Designing an antibody Fv against the flagellar chaperone FliS

The target was FliS from Psychromonas, a secretion chaperone for flagellin. Its site was a mostly helical surface mixing polar side chains, many of them basic, with hydrophobic patches.

Target sequence: MRRSLQQYKNSSMNNIEQADPHTLVSLIMQHIQGNLAGAKGAIERKEIENRNTMLTRVIGLIGELQNSLDMEKGGEISTNLYDLYAYMIRRVNQATRHNDAEPLTEVLKLITEIKSGWDGIPLDIRQQYNR

Starting Fv: VH: EVQLQQSGPELVKPGASVKISCKASGYSFRGYVMNWVKQSPEKSLEWIGEMDPFTGKATYNQNFKAKATLTVDQSSSTAYMQLKSLTSEDSAVYYCARLTDYIYNIITWGFDVWGTGTTVTVSS VL: DIQMTQSPASLSASVGATVTITCRTSENIIGYLAWYQQRQGKSPQLLVYAASKLEDGVPSRFSGSGSGTQYSLKINSLQSEDVARYYCQHTLNSPFTFGGGTQLEIK

Predicted structure:
Amino acid sequence: MRRSLQQYKNSSMNNIEQADPHTLVSLIMQHIQGNLAGAKGAIERKEIENRNTMLTRVIGLIGELQNSLDMEKGGEISTNLYDLYAYMIRRVNQATRHNDAEPLTEVLKLITEIKSGWDGIPLDIRQQYNR
Amino acid sequence: EVQLQQSGPELVKPGASVKISCKASGYSFRGYVMNWVKQSPEKSLEWIGEMDPFTGKATYNQNFKAKATLTVDQSSSTAYMQLKSLTSEDSAVYYCARLTDYIYNIITWGFDVWGTGTTVTVSS
Amino acid sequence: DIQMTQSPASLSASVGATVTITCRTSENIIGYLAWYQQRQGKSPQLLVYAASKLEDGVPSRFSGSGSGTQYSLKINSLQSEDVARYYCQHTLNSPFTFGGGTQLEIK
């Protein structure tokens, strides 16, 4: 079944365009979590094309998080996150090349910890970091 | 220029071990996965395994898991492969080969740069 | 492991000819295929990846095609420098097996 592309785009794009930068990052992390979970299932069922679709999306979304880092203002914290995102992308690639779910379990744990820290930032601090 | 320079030929006796080096230059060593390939005297190619310098993790072809050990030294941009318990079946040319940059495209890759090759001859 | 059957094992053709090398796979590899050229005494070089994408610097007389379990490398307007051994390799899942190779010669 072809979904209504117009209806899907309108709903998704409206939500994204109206979200503040902090909420947008949290939504990206949520999408990463969902696609990792789906890809683990696809690996177990040997659904190669579904696996690739979901993991390509994961890599793109992690790349967006990586590109959003302010390396000058964030100092060591931004540098450490940049390296952690690079590690995660490589583990996703390893999972793909070897049809192995273990690296995805690791990445899911890492993104969940990052998201927990992101979601816990107080509002006044969010306004300074999300400009 | 991107280059993978391998150590020179090895003439060794059965039962010995050999360690082949692959020195990378012209690119960010940590950014690319390194692979190893065996070319038999009959010209067949076999994938041995991969080593990701970023994660430090190696993954092996099951046929080589008891034979080969893959390591890296990031400070010298050098990958290594140790082959142990050598027999005449191990006489071959061994290549290191770089995996293409796939950081944003997990489905379109190949080995885009190959090392110079290291001939190992096991003789009694 | 995915079996890669490459044919022909050897091939002889005149300069200017068009030649085709075939790679058959034991499983559907959905276009996850690379082609390499190895000239005598040299290391292999990547020609094609993803079945049909030409590596930078490779002459346009080379092309790859195919899907499912059958893939081909085509060389148009054969040149004397194309004398080499050619290999296919699947890149679907490890282990990444190679075809047996095709030796190309000029008549």
């Amino acid at each position: 079944m072809r979904r209504s592309l117009q209806q899907y785009k309108n709903s998704s794009m409206n939500n994204i365009e109206q979200a503040d930068p902090h909420t947008l990052v949290s939504l990206i992390m949520q999408h990463i979590q969902g696609n990792l979970a789906g890809a683990k299932g696809a690996i177990e069922r040997k659904e190669i094309e579904n696996r690739n679709t979901m993991l390509t999306r994961v890599i793109g979304l992690i790349g967006e998080l990586q590109n959003s880092l302010d390396m000058e203002k964030g100092g060591e914290i931004s540098t450490n996150l940049y390296d952690l995102y690079a590690y995660m992308i490589r583990r996703v690639n390893q999972a793909t090349r070897h049809n192995d779910a273990e690296p995805l379990t690791e990445v899911l744990k890492l993104i969940t910890e990052i998201k927990s820290g992101w979601d816990g930032i107080p509002l006044d601090i969010r306004q300074q970091y999300n400009r | 220029e991107v280059q993978l320079q391998q150590s020179g030929p090895e003439l060794v006796k059965p039962g010995a071990s050999v360690k082949i080096s692959c020195k990378a230059s012209g690119y960010s060593f940590r950014g690319y996965v390194m692979n190893w390939v065996k070319q038999s005297p009959e010209k067949s190619l076999e994938w041995i395994g991969e080593m990701d310098p970023f994660t430090g993790k190696a993954t092996y072809n099951q046929n080589f898991k008891a034979k080969a050990t893959l390591t890296v030294d990031q400070s010298s941009s050098t990958a290594y492969m140790q082959l142990k318990s050598l027999t005449s079946e191990d006489s071959a040319v061994y290549y290191c080969a770089r995996l293409t940059d796939y950081i944003y495209n997990i489905i379109t890759w190949g080995f885009d740069v190959w090392g110079t090759g290291t001939t190992v001859t096991v003789s009694s | 492991d995915i079996q890669m059957t490459q044919s022909p094992a050897s091939l002889s053709a005149s300069v200017g000819a068009t030649v085709t090398i075939t790679c058959r796979t034991s499983e559907n590899i959905i276009g996850y295929l690379a082609w390499y050229q190895q000239r005598q005494g040299k290391s292999p070089q990547l020609l094609v990846y993803a079945a049909s994408k030409l590596e930078d610097g490779v002459p346009s007389r080379f092309s790859g095609s195919g899907s499912g379990t059958q893939y081909s490398l085509k060389i148009n307007s054969l040149q004397s420098e194309d004398v080499a051994r050619y290999y296919c390799q699947h890149t679907l899942n490890s282990p990444f097996t190679f075809g047996g190779g095709t030796q190309l010669e000029i008549k």

Residues marked VH or VL belong to the antibody and all others to the target, with numbering sequential along each chain. Every structure and effect on binding here is a computed estimate, and none was measured. The starting Fv served as the first running best.

1. When introduced together, valine in place of VH Phe54 and glutamate in place of VH Lys57 were predicted to impair binding. The phenylalanine had rested against Ala86, Tyr87 and Arg90, whereas valine reached only Arg90, and the VH Gly31 backbone lost its hydrogen bond to Arg90. Glutamate replaced a like-charge pairing with Arg91 by a salt bridge, but this apparently could not make up for the losses.

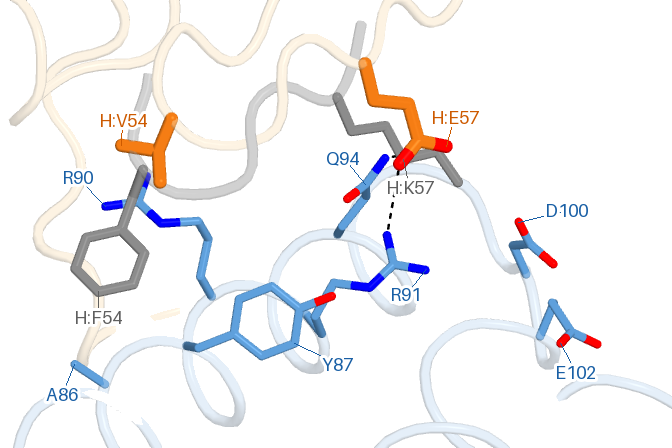
Valine in place of VH Phe54 and glutamate in place of VH Lys57 near Ala86, Tyr87, Arg90 and Arg91, with old side chains gray, new ones orange and target residues blue. These views use one predicted model apiece and draw its polar contacts as dashes; only those that persist from model to model count as bonds in the text.

2. In the modelled complex, the variant with isoleucine in place of VH Trp109 bound far less favorably than the running best. This CDR-H3 tryptophan had lain against Arg97, and without it no reliable pose emerged. A broad aromatic ring suits arginine's flat, charged end, and isoleucine probably offered too little surface.

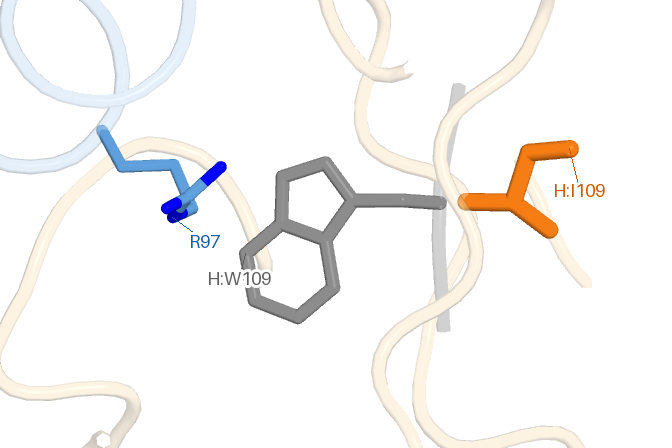
Isoleucine in place of VH Trp109, overlaid on the earlier pose beside Arg97.

3. Leucine in place of VH Phe54, with asparagine in place of VH Leu99, likely made the binder far looser, according to the prediction. The original residues had covered the Ala86, Tyr87 and Arg90 patch and Arg97, respectively. The variant could not be placed with confidence, and this round alone could not separate the two mutations.

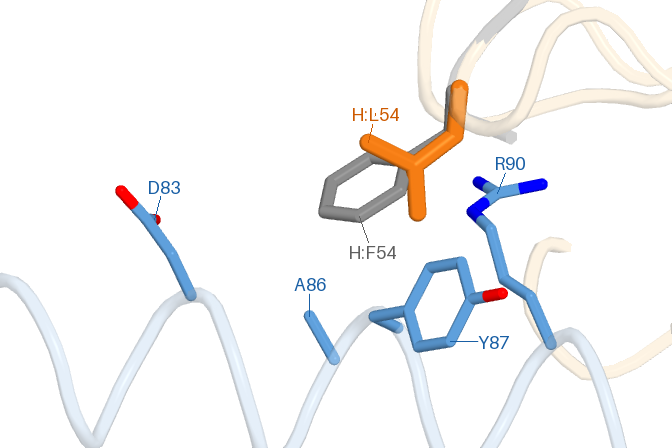
Leucine in place of VH Phe54, overlaid on the earlier pose near Ala86, Tyr87 and Arg90.

4. For glutamate in place of VH Phe54, predicted binding was far lower, again without a trustworthy pose. Although Arg90 offered an opposite charge, a carboxylate was probably a poor substitute for hydrophobic cover over Ala86 and Tyr87.

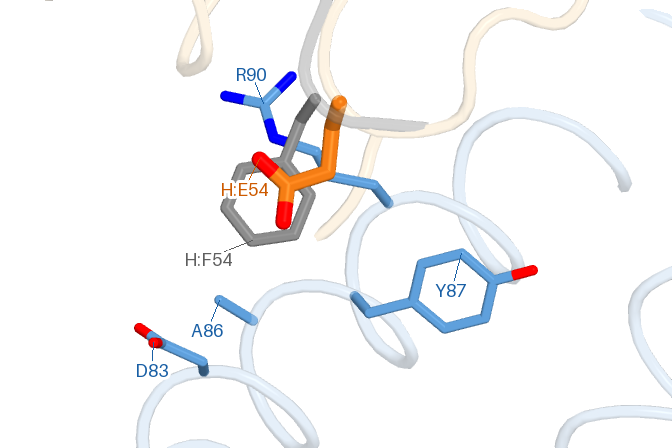
Glutamate in place of VH Phe54, overlaid on the earlier pose near Asp83, Ala86, Tyr87 and Arg90.

5. Introducing histidine in place of VH Tyr32 and tryptophan in place of VL Asn93 improved predicted binding. Histidine only grazed Arg90, as tyrosine had. Tryptophan gave up a hydrogen bond to Arg51 and spread across Lys46, Ile48, His98 and Asn99. Elsewhere, VH Thr55 met Arg90 and VH Thr59 hydrogen-bonded to Gln94, while VL Ile30 left Glu49. The added packing may have helped, but neither mutation was tested alone. Both entered the running best.

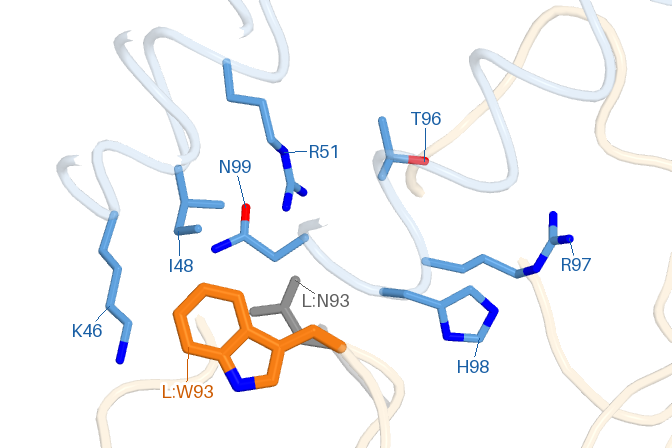
Tryptophan in place of VL Asn93 among Lys46, Ile48, Arg51, His98 and Asn99.

6. Modelled with the target, the variant with tyrosine in place of VH Thr55 bound less favorably than the running best. Threonine had touched Tyr87 and Arg90. Tyrosine kept Tyr87, traded Arg90 for Arg91 and hydrogen-bonded to Gln94. VH Tyr104 gained a hydrogen bond to Gln66, but VH Lys57 lost its packing on Arg91. The bulky ring may have disturbed the fit of CDR-H2 by more than the new bonds repaid.

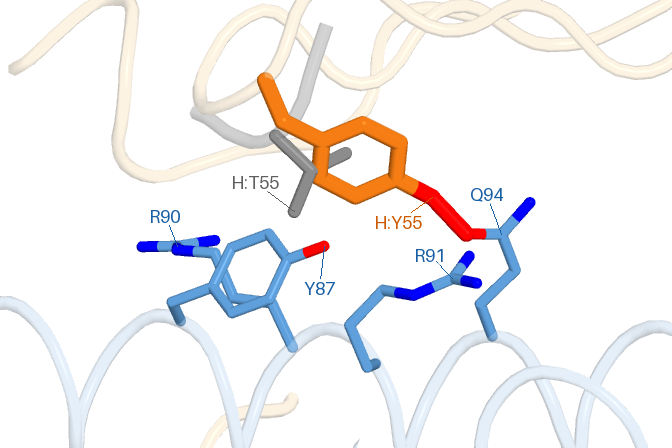
Tyrosine in place of VH Thr55 near Tyr87, Arg90, Arg91 and Gln94.

7. Tryptophan in place of VH Tyr104, with histidine in place of VL Tyr32, left the binder about on par with the running best in the prediction. The VH ring moved from Ile59 to Gly63, while histidine lost the tyrosine's hydrogen bond and only brushed Asn52. Either both positions tolerated another ring or the effects cancelled. Neither mutation was kept.

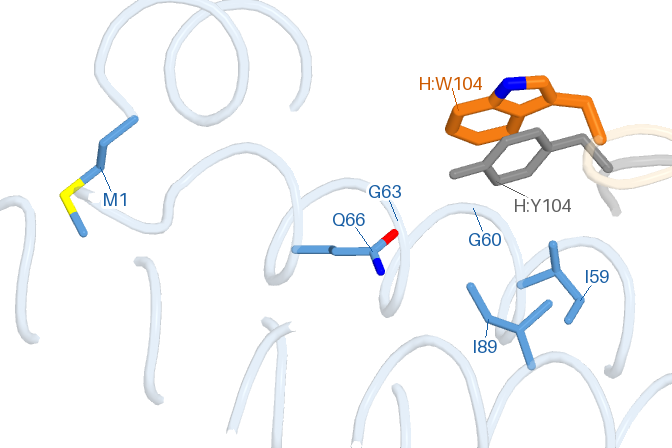
Tryptophan in place of VH Tyr104 near Ile59, Gly63 and Ile89.

8. For serine in place of VL Ile30 and asparagine in place of VL Trp93, computed binding was roughly steady. Serine exchanged packing on Ile48 for a hydrogen bond to Glu49. The restored asparagine regained Arg51 and touched Asn99, and VH Thr55 took over the hydrogen bond to Gln94 from VH Thr59. This edge apparently accepted polar contacts as well as packing, so the tryptophan was not indispensable. The running best stood.

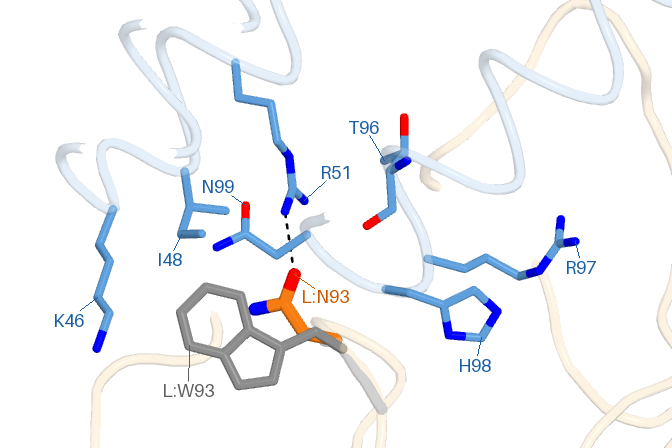
Asparagine in place of VL Trp93 near Lys46, Ile48, Arg51, His98 and Asn99.

9. When introduced into this binder, arginine in place of both VH Glu50 and VH Ile106 impaired predicted binding. Glutamate had formed a salt bridge with Arg97 and a hydrogen bond with His98, and isoleucine had covered Leu55 and Thr56's neighboring helical surface, touching Leu55 and Thr96. The Fv adopted a different pose, with VH Arg50 at Glu64 and Asn67, and VH Arg106 at Ser68 and Leu69. Two added positive charges plausibly clashed with the basic original site, and the mutations were dropped.

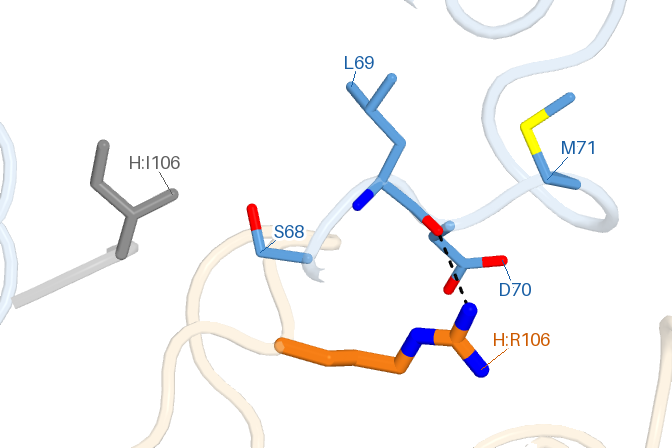
Arginine in place of VH Ile106 near Ser68 and Leu69, with the old binder overlaid on the new pose.

10. In the computed complex, the variant with leucine in place of VH Phe54 bound more favorably and became the running best. Leucine retained Ala86, Tyr87 and Arg90. VH Asp52 regained a salt bridge to Arg90, present in the starting Fv, while VH Gly31 lost its backbone hydrogen bond there. Leucine probably covered the patch better than valine while leaving Arg90 more room than phenylalanine. This cast suspicion on asparagine in place of VH Leu99 in round 3, although the background had since changed.

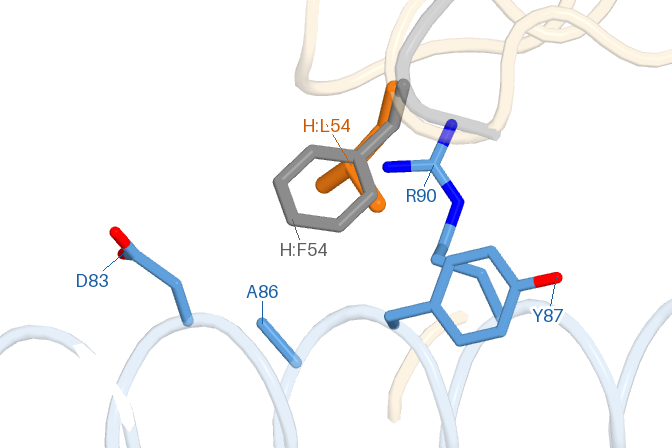
Leucine in place of VH Phe54 against Ala86, Tyr87 and Arg90.

11. Valine in place of VH Ile106, with serine in place of VL Phe96, gave a binder expected to roughly match the running best. Valine kept Thr96 but lost Leu55 and Ile59. Serine made no lasting contact where phenylalanine had met Arg97 and His98, and VL Ser94 lost its hydrogen bond to His98. The contacts did not explain why these losses cost so little. Neither mutation was carried forward.

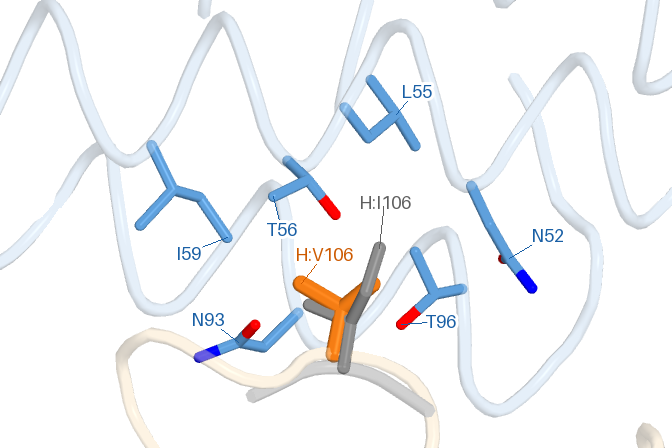
Valine in place of VH Ile106 near Leu55, Ile59 and Thr96.

12. For glutamate in place of VH Lys57 and asparagine in place of VL Ser94, predicted binding was lower. Lysine had packed against Arg91 despite their shared charge, whereas glutamate only skimmed Arg91 and Gln94, forming no salt bridge this time. Asparagine still touched His98 but lacked serine's hydrogen bond, and VH Tyr104 slipped off Ile59. Lost packing and bonding may have outweighed the relief of repulsion, though neither mutation was isolated.

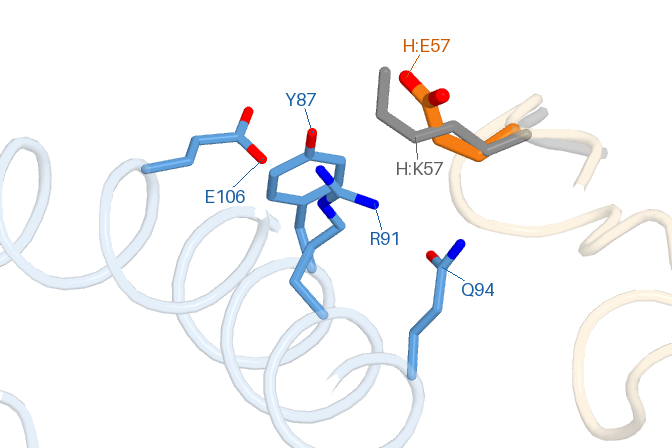
Glutamate in place of VH Lys57 near Tyr87, Arg91 and Gln94.

13. Introduced as a pair, valine in place of VH Thr59 and glutamine in place of VH Ile103 improved modelled binding. Valine, shaped like threonine but nonpolar, stayed against His98 and replaced the hydrogen bond to Gln94 with packing. Isoleucine had only brushed Ile59, Ile89 and Asn93, and glutamine made no persistent contact, while VH Ile106 gained Asn93. Snugger packing was a possible cause, but the credit could not be divided. Both joined the running best.

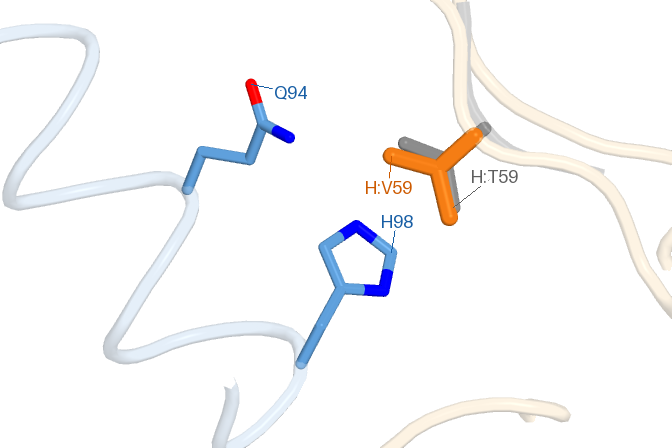
Valine in place of VH Thr59 beside Gln94 and His98.

14. In the modelled complex, the variant with tryptophan in place of VH Arg30 and glutamine in place of VL Phe96 bound about as favorably as the running best. Tryptophan preserved a backbone hydrogen bond to Arg90, which needed no particular side chain. Glutamine exchanged packing on Arg97 and His98 for a hydrogen bond to the Arg97 backbone. VH Tyr102 gained packing and a hydrogen bond at Arg97, while VH Ile106 lost Asn93. The exchanges seemingly balanced, and neither mutation was kept.

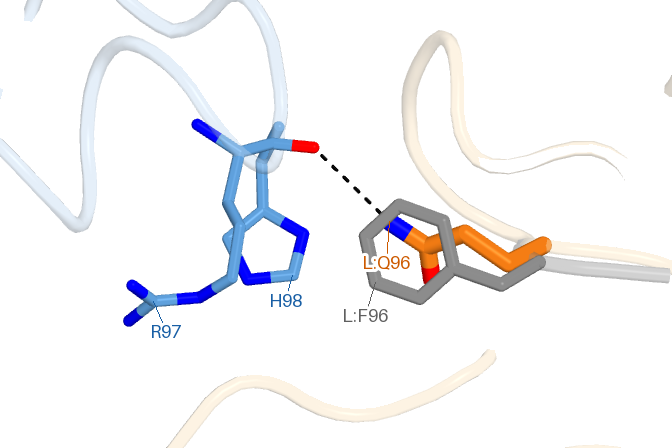
Glutamine in place of VL Phe96 beside Arg97 and His98.

The best design came from round 13 and carried VH His32, VH Leu54, VH Val59, VH Gln103 and VL Trp93. It was predicted to bind far better than the starting Fv, with a confidently modelled interface.

Final Fv: VH: EVQLQQSGPELVKPGASVKISCKASGYSFRGHVMNWVKQSPEKSLEWIGEMDPLTGKAVYNQNFKAKATLTVDQSSSTAYMQLKSLTSEDSAVYYCARLTDYQYNIITWGFDVWGTGTTVTVSS VL: DIQMTQSPASLSASVGATVTITCRTSENIIGYLAWYQQRQGKSPQLLVYAASKLEDGVPSRFSGSGSGTQYSLKINSLQSEDVARYYCQHTLWSPFTFGGGTQLEIK

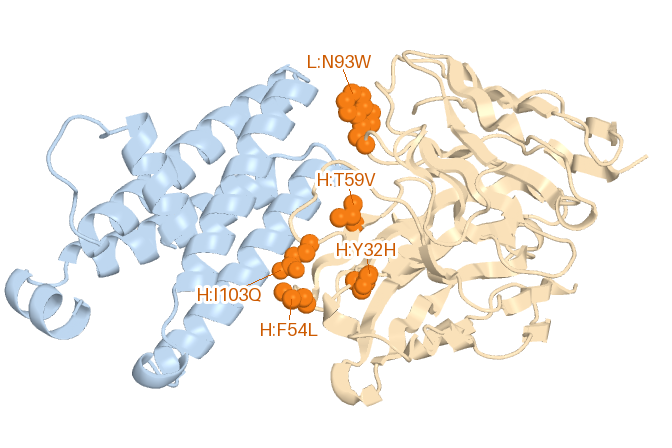
The whole final complex, with the target pale blue, the binder pale orange and side chains that differ from the start as orange spheres.

The predictions favored a binder centered on Arg97 and His98, with a large aromatic at VH 109, an acid at VH 50 and probably a hydrophobic residue at VH 99. At Ala86, Tyr87 and Arg90, they favored leucine at VH 54, supported by the VH Asp52 salt bridge and a small residue at VH 55. VH Val59 packed on Gln94 and His98, VL Ser94 hydrogen-bonded to His98, and hydrophobic CDR-H3 residues covered Leu55, Ile59 and Thr96. VL 30, VL 93 and VL 96 appeared more forgiving. The predictions argued against shrinking VH Trp109, putting an acid at VH 54, tyrosine at VH 55, or arginines at VH 50 and VH 106 together. Glutamate at VH 57, for all its charge complementarity with Arg91, appeared only in pairs predicted to weaken binding.